The target was a hydrogenase maturation protease from Euryarchaeota.

Target sequence: MLLIVGLGNELAGEDACGILIAKEIIKEVKKEDWLRDKLESGELTIKYGINNYFSLIEESIGFDEVIVLDSISSEDLDEGEVVEISLGDNIHQVIPPHPVSLLQGIELMKSLGIFPEEFRIICVNVRRKSFGGRISEEVIRGMEIVKEIVMEEIAYEFGEGNS

Starting nanobody sequence, numbered sequentially along the chain: DVQLQESGGGLVQAGGSLRLSCAASGSSFGIDIMGWWRQAPGKEREFVARINLFGNIRLADSVKGRFTISIDSAENTLALQMNRLKPEDTAVYYCFAIQGGRYWGQGTQVTVSS

All structures and binding outcomes described here were computed, with no affinity measurements to back them.

The first variant combined D32E in CDR1 with F54H and N56D in CDR2, and predicted affinity fell sharply. No reliable binding mode emerged. In the starting design, which remained the baseline, the binder's Asp32 lay against the target's Ile145, close to the like charge of Glu148. Its Phe54 rested on the target's Val82, Val83, Glu84, Ile122 and Ile149, while its Asn56 only grazed Glu84 and Arg120. Putting polar histidine on that largely hydrophobic patch and adding an acid near the target's Glu84 could both have been costly.

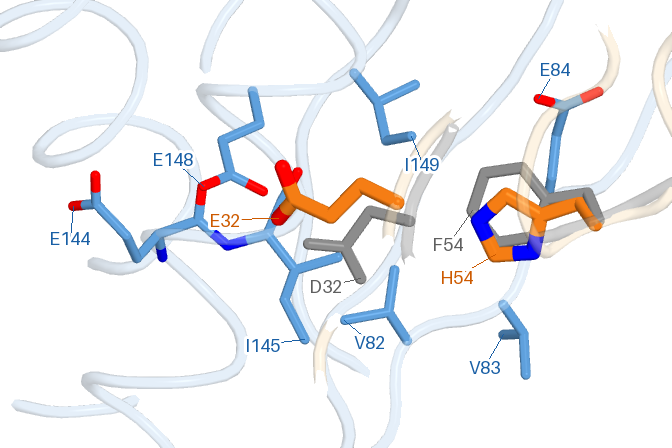
F54H and D32E are overlaid on the earlier pose near target Val82, Glu84, Ile145 and Glu148, with old side chains gray, new ones orange and target residues blue. Only one of the repeated predictions is pictured each time, with dashes for its possible hydrogen bonds; the text follows the consensus of the predictions, so the two can differ.

Pairing I33T in CDR1 with N52Y in CDR2 was predicted to be strongly deleterious. The binder's Ile33 had covered the target's Ile149 and Glu152, and its Asn52 had also touched Ile149. Threonine offers less nonpolar surface, and tyrosine needs much more room, either of which might explain why the variant could not be placed with confidence.

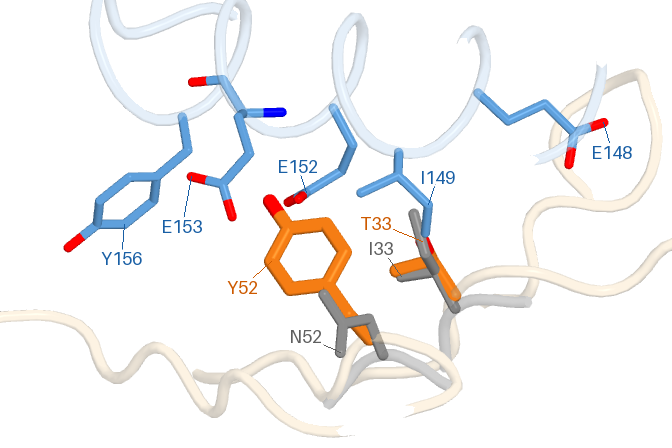
N52Y and I33T are superimposed on the earlier pose beside target Ile149, Glu152 and Glu153.

A variant carrying L59H in CDR2 and Q99Y in CDR3 underperformed badly in silico. Both original residues were peripheral, with Leu59 brushing the target's Tyr156 and Gln99 its Glu148. Such faint contacts do not explain the loss of a dependable pose.

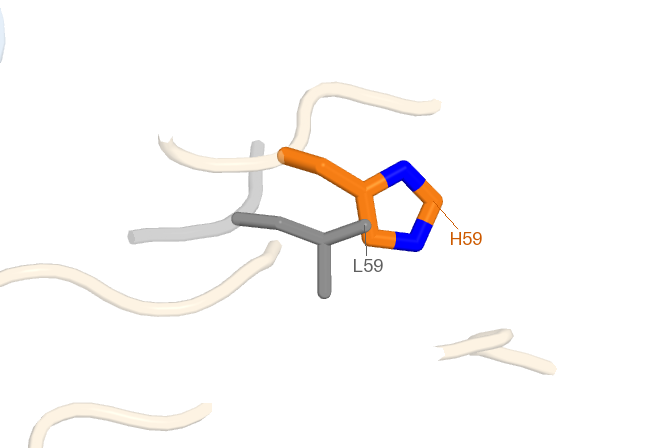
L59H is shown with no target residue near enough to be drawn.

With L53R, R58P and G100Y together, predicted affinity was far lower. The modelled complex became uncertain. In the baseline, the binder's Leu53 touched the target's Ile149, and its Gly100 made a backbone hydrogen bond to Glu148. Its Arg58 formed salt bridges with the target's Glu65, Glu118 and Glu153 and leaned on Tyr156, despite the like charge of Arg120 nearby. Proline cannot replace those salt bridges, making it a plausible culprit, although the other substitutions could have contributed.

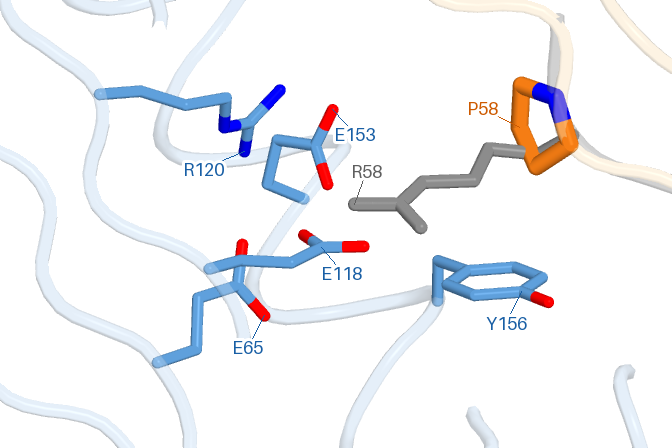
R58P is overlaid on the earlier pose among target Glu65, Glu118, Arg120, Glu153 and Tyr156.

Next came D32N alone, and predicted affinity rose. Asn32 kept the contact with the target's Ile145 and formed a hydrogen bond to Glu148, where aspartate had placed one negative charge beside another. An amide is about the size of a carboxylate but is neutral and can donate hydrogen bonds, so the substitution probably turned repulsion into attraction without disturbing the fit. The binder's Asn56 also gained a hydrogen bond to the target's Glu84. This variant became the baseline.

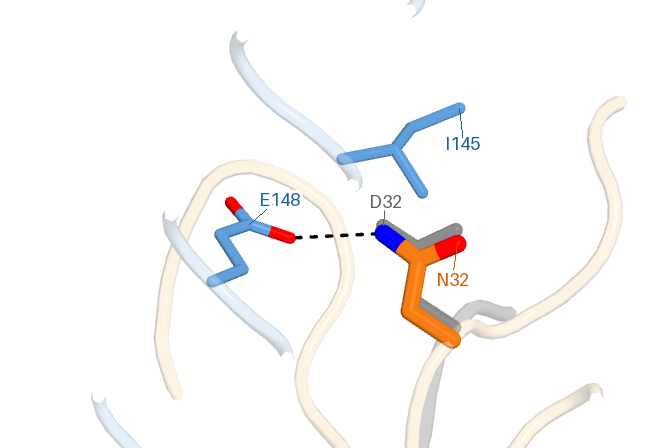
D32N is shown beside target Ile145 and Glu148.

The single CDR2 substitution R50K was expected to reduce affinity greatly. Arg50 had lain along the target's Glu152 and formed salt bridges with Glu152 and Glu153, whereas the lysine variant found no convincing pose. Lysine keeps the charge but is shorter and lacks arginine's broad guanidinium group. With the neighboring binder residues as they then stood, it may have been unable to span the same acids. The baseline kept Arg50.

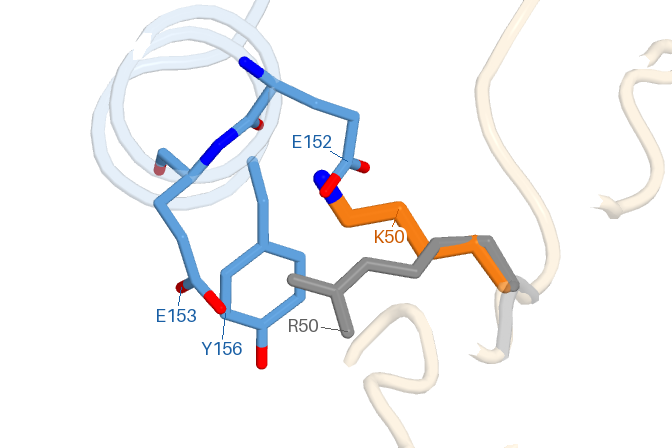
R50K is superimposed on the earlier pose near target Glu152, Glu153 and Tyr156.

Predicted affinity was lower with N32H. The binder's His32 still rested on the target's Ile145, but the hydrogen bond to Glu148 disappeared. The larger, rigid ring probably could not present a donor where the amide had, so avoiding a negative charge seemed to be only part of this position's job. Asn32 stayed.

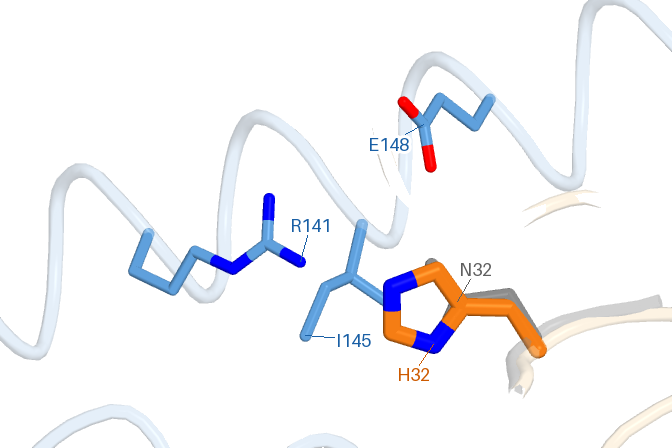
N32H is shown with target Arg141, Ile145 and Glu148.

Introducing N52K together with G100H was predicted to be highly deleterious. The binder's Asn52 had only skimmed the target's Ile149 and Glu153, while its Gly100 bonded to Glu148 through the backbone. No trustworthy complex was obtained. Glycine allows close approaches and backbone angles that other residues resist, so histidine may have distorted CDR3, though the long, positive lysine could equally have been responsible.

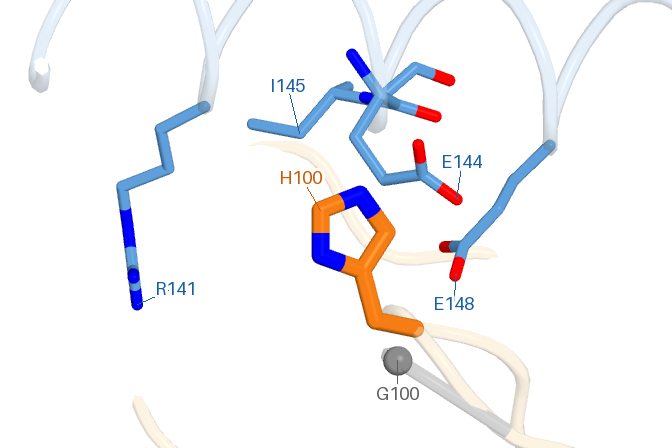
G100H is overlaid on the earlier pose near target Glu144, Ile145 and Glu148.

The combination of I33L, R50K and N56T outperformed the baseline in silico. Leu33 preserved isoleucine's contact with the target's Glu152, and Thr56 preserved asparagine's hydrogen bond to Glu84. Lys50 gave up arginine's salt bridge to the target's Glu153 but kept the one to Glu152, added a hydrogen bond to that residue's backbone and settled against Tyr156. Elsewhere, the binder's Asn52 closed onto the target's Ile149, and its Arg102 in CDR3 gained a salt bridge to Glu152.

R50K alone had been strongly deleterious in the predictions, so its effect evidently depended on context. A reshaped side chain at position 33, which shared the target's Glu152 with it, may have helped lysine fit, but no substitution could be credited individually. All three were carried forward.

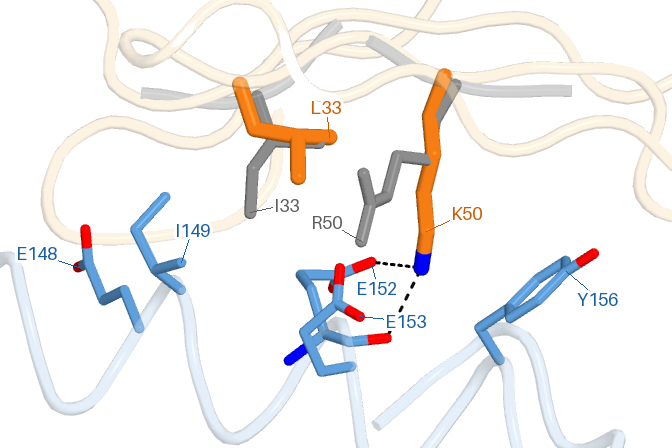
R50K and I33L are shown beside target Ile149, Glu152, Glu153 and Tyr156.

When N32H was combined with the reversion K50R, predicted affinity dropped steeply. The binder's Asn32 had been hydrogen bonded to the target's Glu148, and its Lys50 had engaged Glu152 and Tyr156. Histidine alone had earlier lost that hydrogen bond while keeping a pose, but this variant had no credible one. That suggested arginine fitted less well alongside Leu33 and Thr56, although the reversion was not tested by itself.

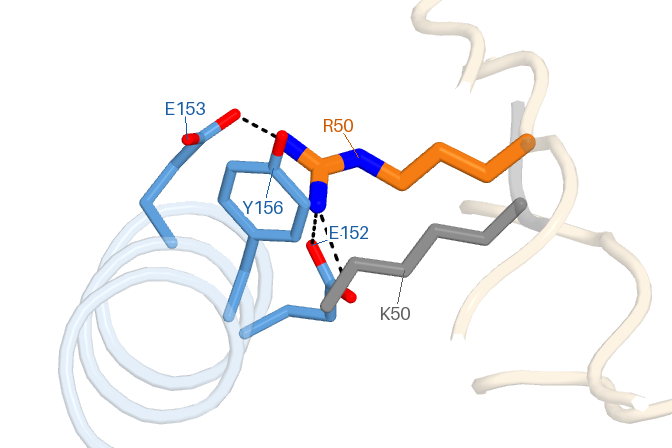
K50R is shown with target Glu152, Glu153 and Tyr156.

A variant with F29E in CDR1 and F54H had much lower predicted affinity. The binder's Phe29 had leaned on the target's Arg141, and its Phe54 on Val82, Val83, Glu84 and Ile122. Glutamate could in principle pair with that arginine, yet no well-defined complex formed in the model. F54H had now appeared in two such variants, consistent with a need for a nonpolar ring on this strand surface, though neither isolated it.

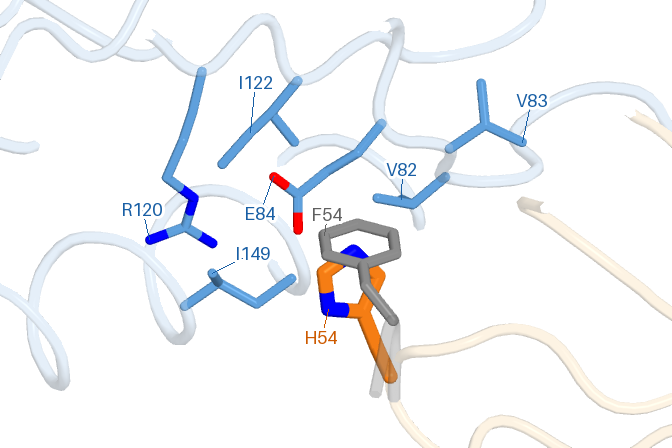
F54H is shown near target Val82, Val83, Glu84 and Ile122.

N32Y with K50R also underperformed by a wide margin in silico. The variant's placement was unreliable, so its contacts could not be read. Tyrosine is much bulkier than the asparagine that had fitted against the target's Ile145 and Glu148, and arginine may again have upset the arrangement lysine had made around Glu152.

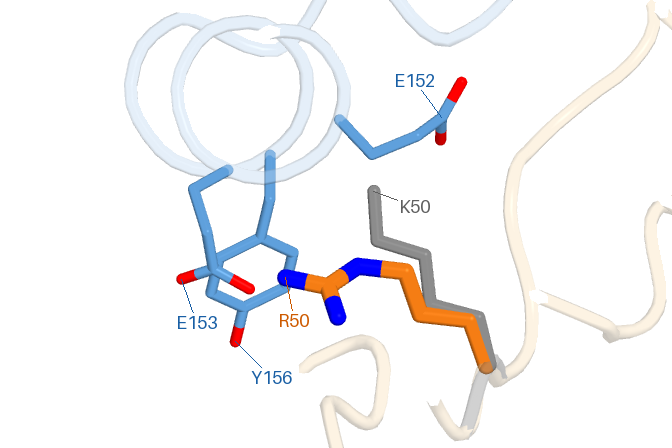
K50R is overlaid on the earlier pose beside target Glu152, Glu153 and Tyr156.

Together, N32D, L33V and I98F were expected to reduce affinity severely. No binding mode stood out. Aspartate reversed the earlier favorable substitution, returning a negative charge to the position facing the target's Glu148. Valine shortened the side chain that had rested on the target's Glu152, while phenylalanine enlarged CDR3's Ile98, which had lain across Glu148 and Glu152. Repulsion, a gap and crowding were all possible along the same helix.

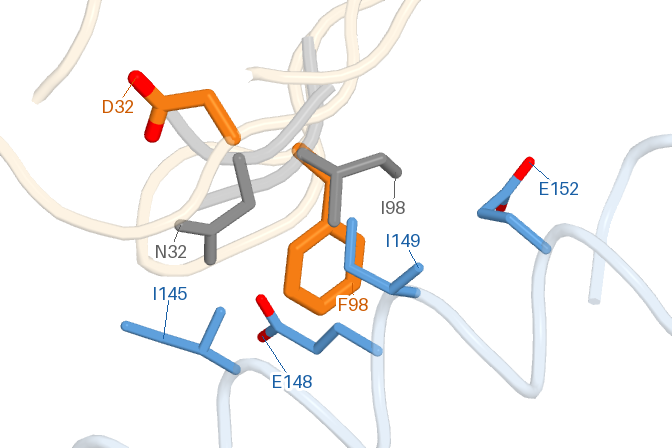
I98F and N32D are superimposed on the earlier pose near target Ile145, Glu148, Ile149 and Glu152.

With F29S and N52D, predicted affinity was higher. Ser29 made no lasting contact with the target, suggesting that phenylalanine's contact with Arg141 had been dispensable. Asp52 exchanged asparagine's contact with the target's Ile149 for a salt bridge to Arg120, although it also sat near the like charge of Glu153. The binder's Thr56 now lay against the same arginine and hydrogen bonded to it. A small acid plausibly suited this basic spot on an otherwise acidic surface, but the two substitutions were never separated. Both entered the baseline.

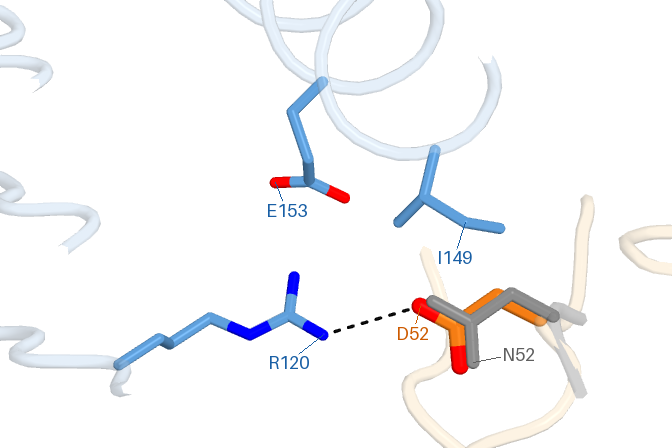
N52D is shown with target Arg120, Ile149 and Glu153.

Predicted affinity fell heavily with R58W, L59V and R102Y. The binder's Arg58 had paired with the target's Glu65, Glu118 and Glu153, its Arg102 with Glu152, and its Leu59 backbone had hydrogen bonded to Tyr156. Valine could in principle keep a backbone bond, but neutral aromatic rings cannot make salt bridges. Losing both positive charges was therefore a likely reason that the pose became uncertain.

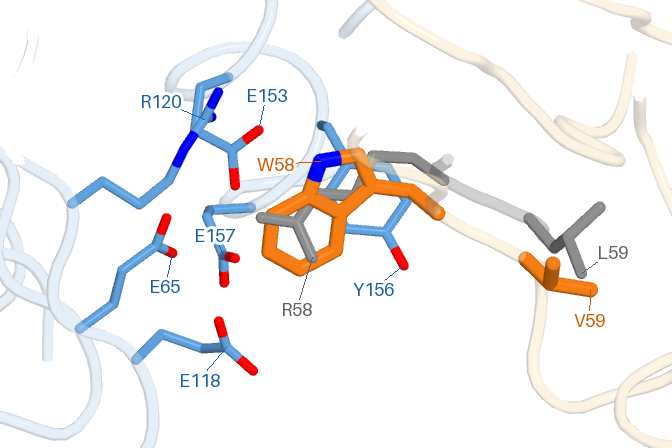
R58W and L59V are shown near target Glu65, Glu118, Glu153 and Tyr156.

On its own, L53V was predicted to be strongly deleterious. The binder's Leu53 had only grazed the target's Ile145, and Val53 just reached Ile149 instead, while the neighboring Phe54 gained a contact with Ile149. These small shifts do not account for so large an effect. Valine's branching close to the backbone might have altered the CDR2 loop, but that was conjecture. Leu53 was retained.

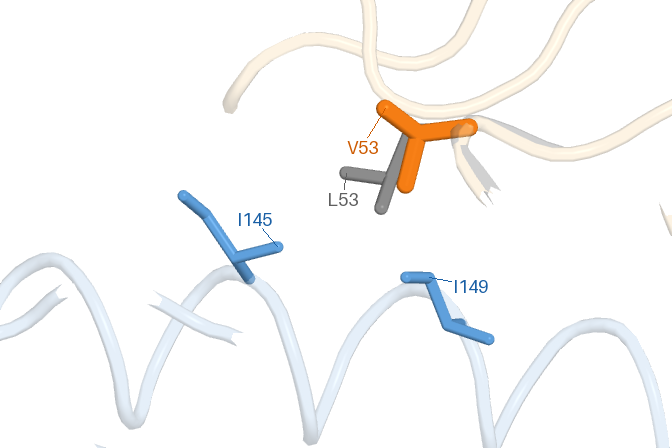
L53V is shown beside target Ile145 and Ile149.

The variant bearing N32E, R58K and R102Y fell far behind the baseline in silico. It yielded no dependable pose. Glutamate put an acid where Asn32 had bonded to the target's Glu148, and tyrosine removed the charge with which Arg102 had paired with Glu152. Lysine kept position 58 positive, but may have been less able than arginine to bridge the target's Glu65, Glu118 and Glu153 at once.

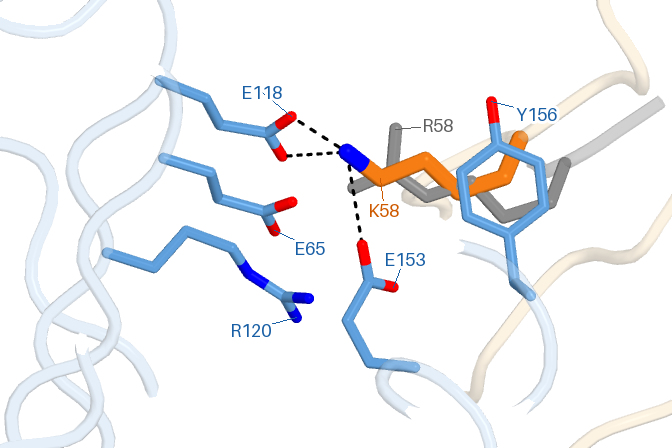
R58K is shown among target Glu65, Glu118, Arg120, Glu153 and Tyr156.

For F54P, L59W and R102N combined, predicted affinity was far lower. Again the complex could not be modelled with confidence. Proline removed the ring that had covered the target's Val82, Val83, Glu84 and Ile122, and would also constrain CDR2. Tryptophan added bulk where the binder's backbone met the target's Tyr156, and asparagine could not sustain the salt bridge to Glu152. Any of these could have been damaging.

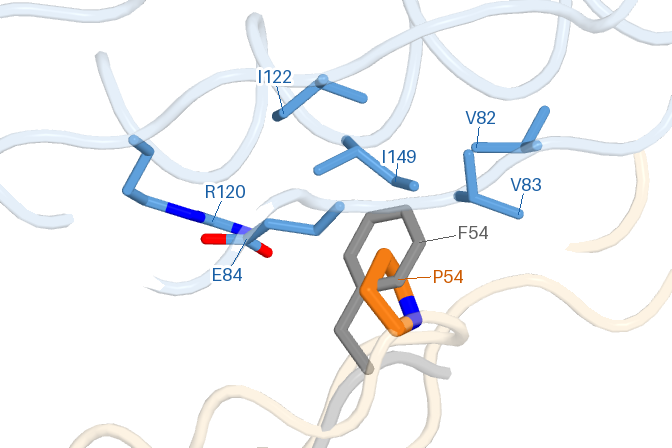
F54P is shown near target Val82, Val83, Glu84 and Ile122.

The best design overall was thus the baseline carrying F29S, D32N, I33L, R50K, N52D and N56T. Its predicted affinity was far higher than that of the starting nanobody, and its interface was modelled with confidence.

Final sequence: DVQLQESGGGLVQAGGSLRLSCAASGSSSGINLMGWWRQAPGKEREFVAKIDLFGTIRLADSVKGRFTISIDSAENTLALQMNRLKPEDTAVYYCFAIQGGRYWGQGTQVTVSS

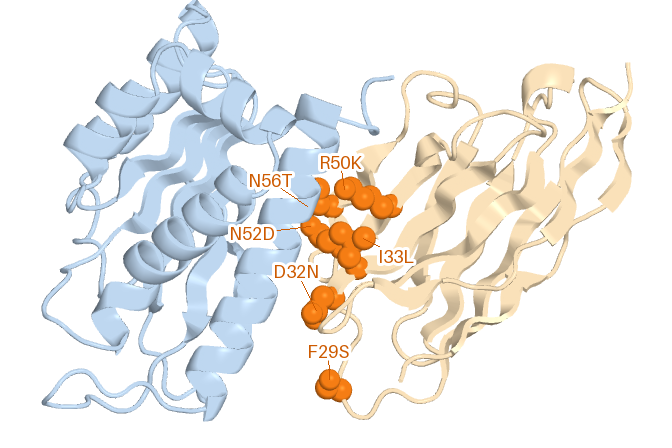
The whole final complex is shown with the target pale blue, the binder pale orange and side chains that differ from the start as orange spheres.

The predictions favored a binder that answered this target's acidic surface with positive charges and hydrogen bond donors. The binder's Arg58 served the target's Glu65, Glu118 and Glu153, while Lys50 and Arg102 served Glu152, with lysine favored at position 50 only in the company of Leu33 and Thr56. The target's Glu148 was best met by a small neutral amide at binder position 32 and by the backbones of Gly100 and Gly101. Its Arg120 was the local exception, accommodating the binder's Asp52 and the hydroxyl-bearing Thr56.

Nonpolar contacts completed the modelled interface. The binder's Phe54 covered the target's strand patch around Val82 and Ile122, its Leu33 and Ile98 lay along the helix bearing Glu148, Ile149 and Glu152, and its framework Trp37 and Phe47 met the region of Tyr156 and Glu160. The clearest things to avoid, from single substitutions, were aspartate or histidine at binder position 32 and valine at 53. Combined variants also argued, less directly, against replacing Phe54, Arg58 or Arg102 and against adding bulk at positions 52 and 100.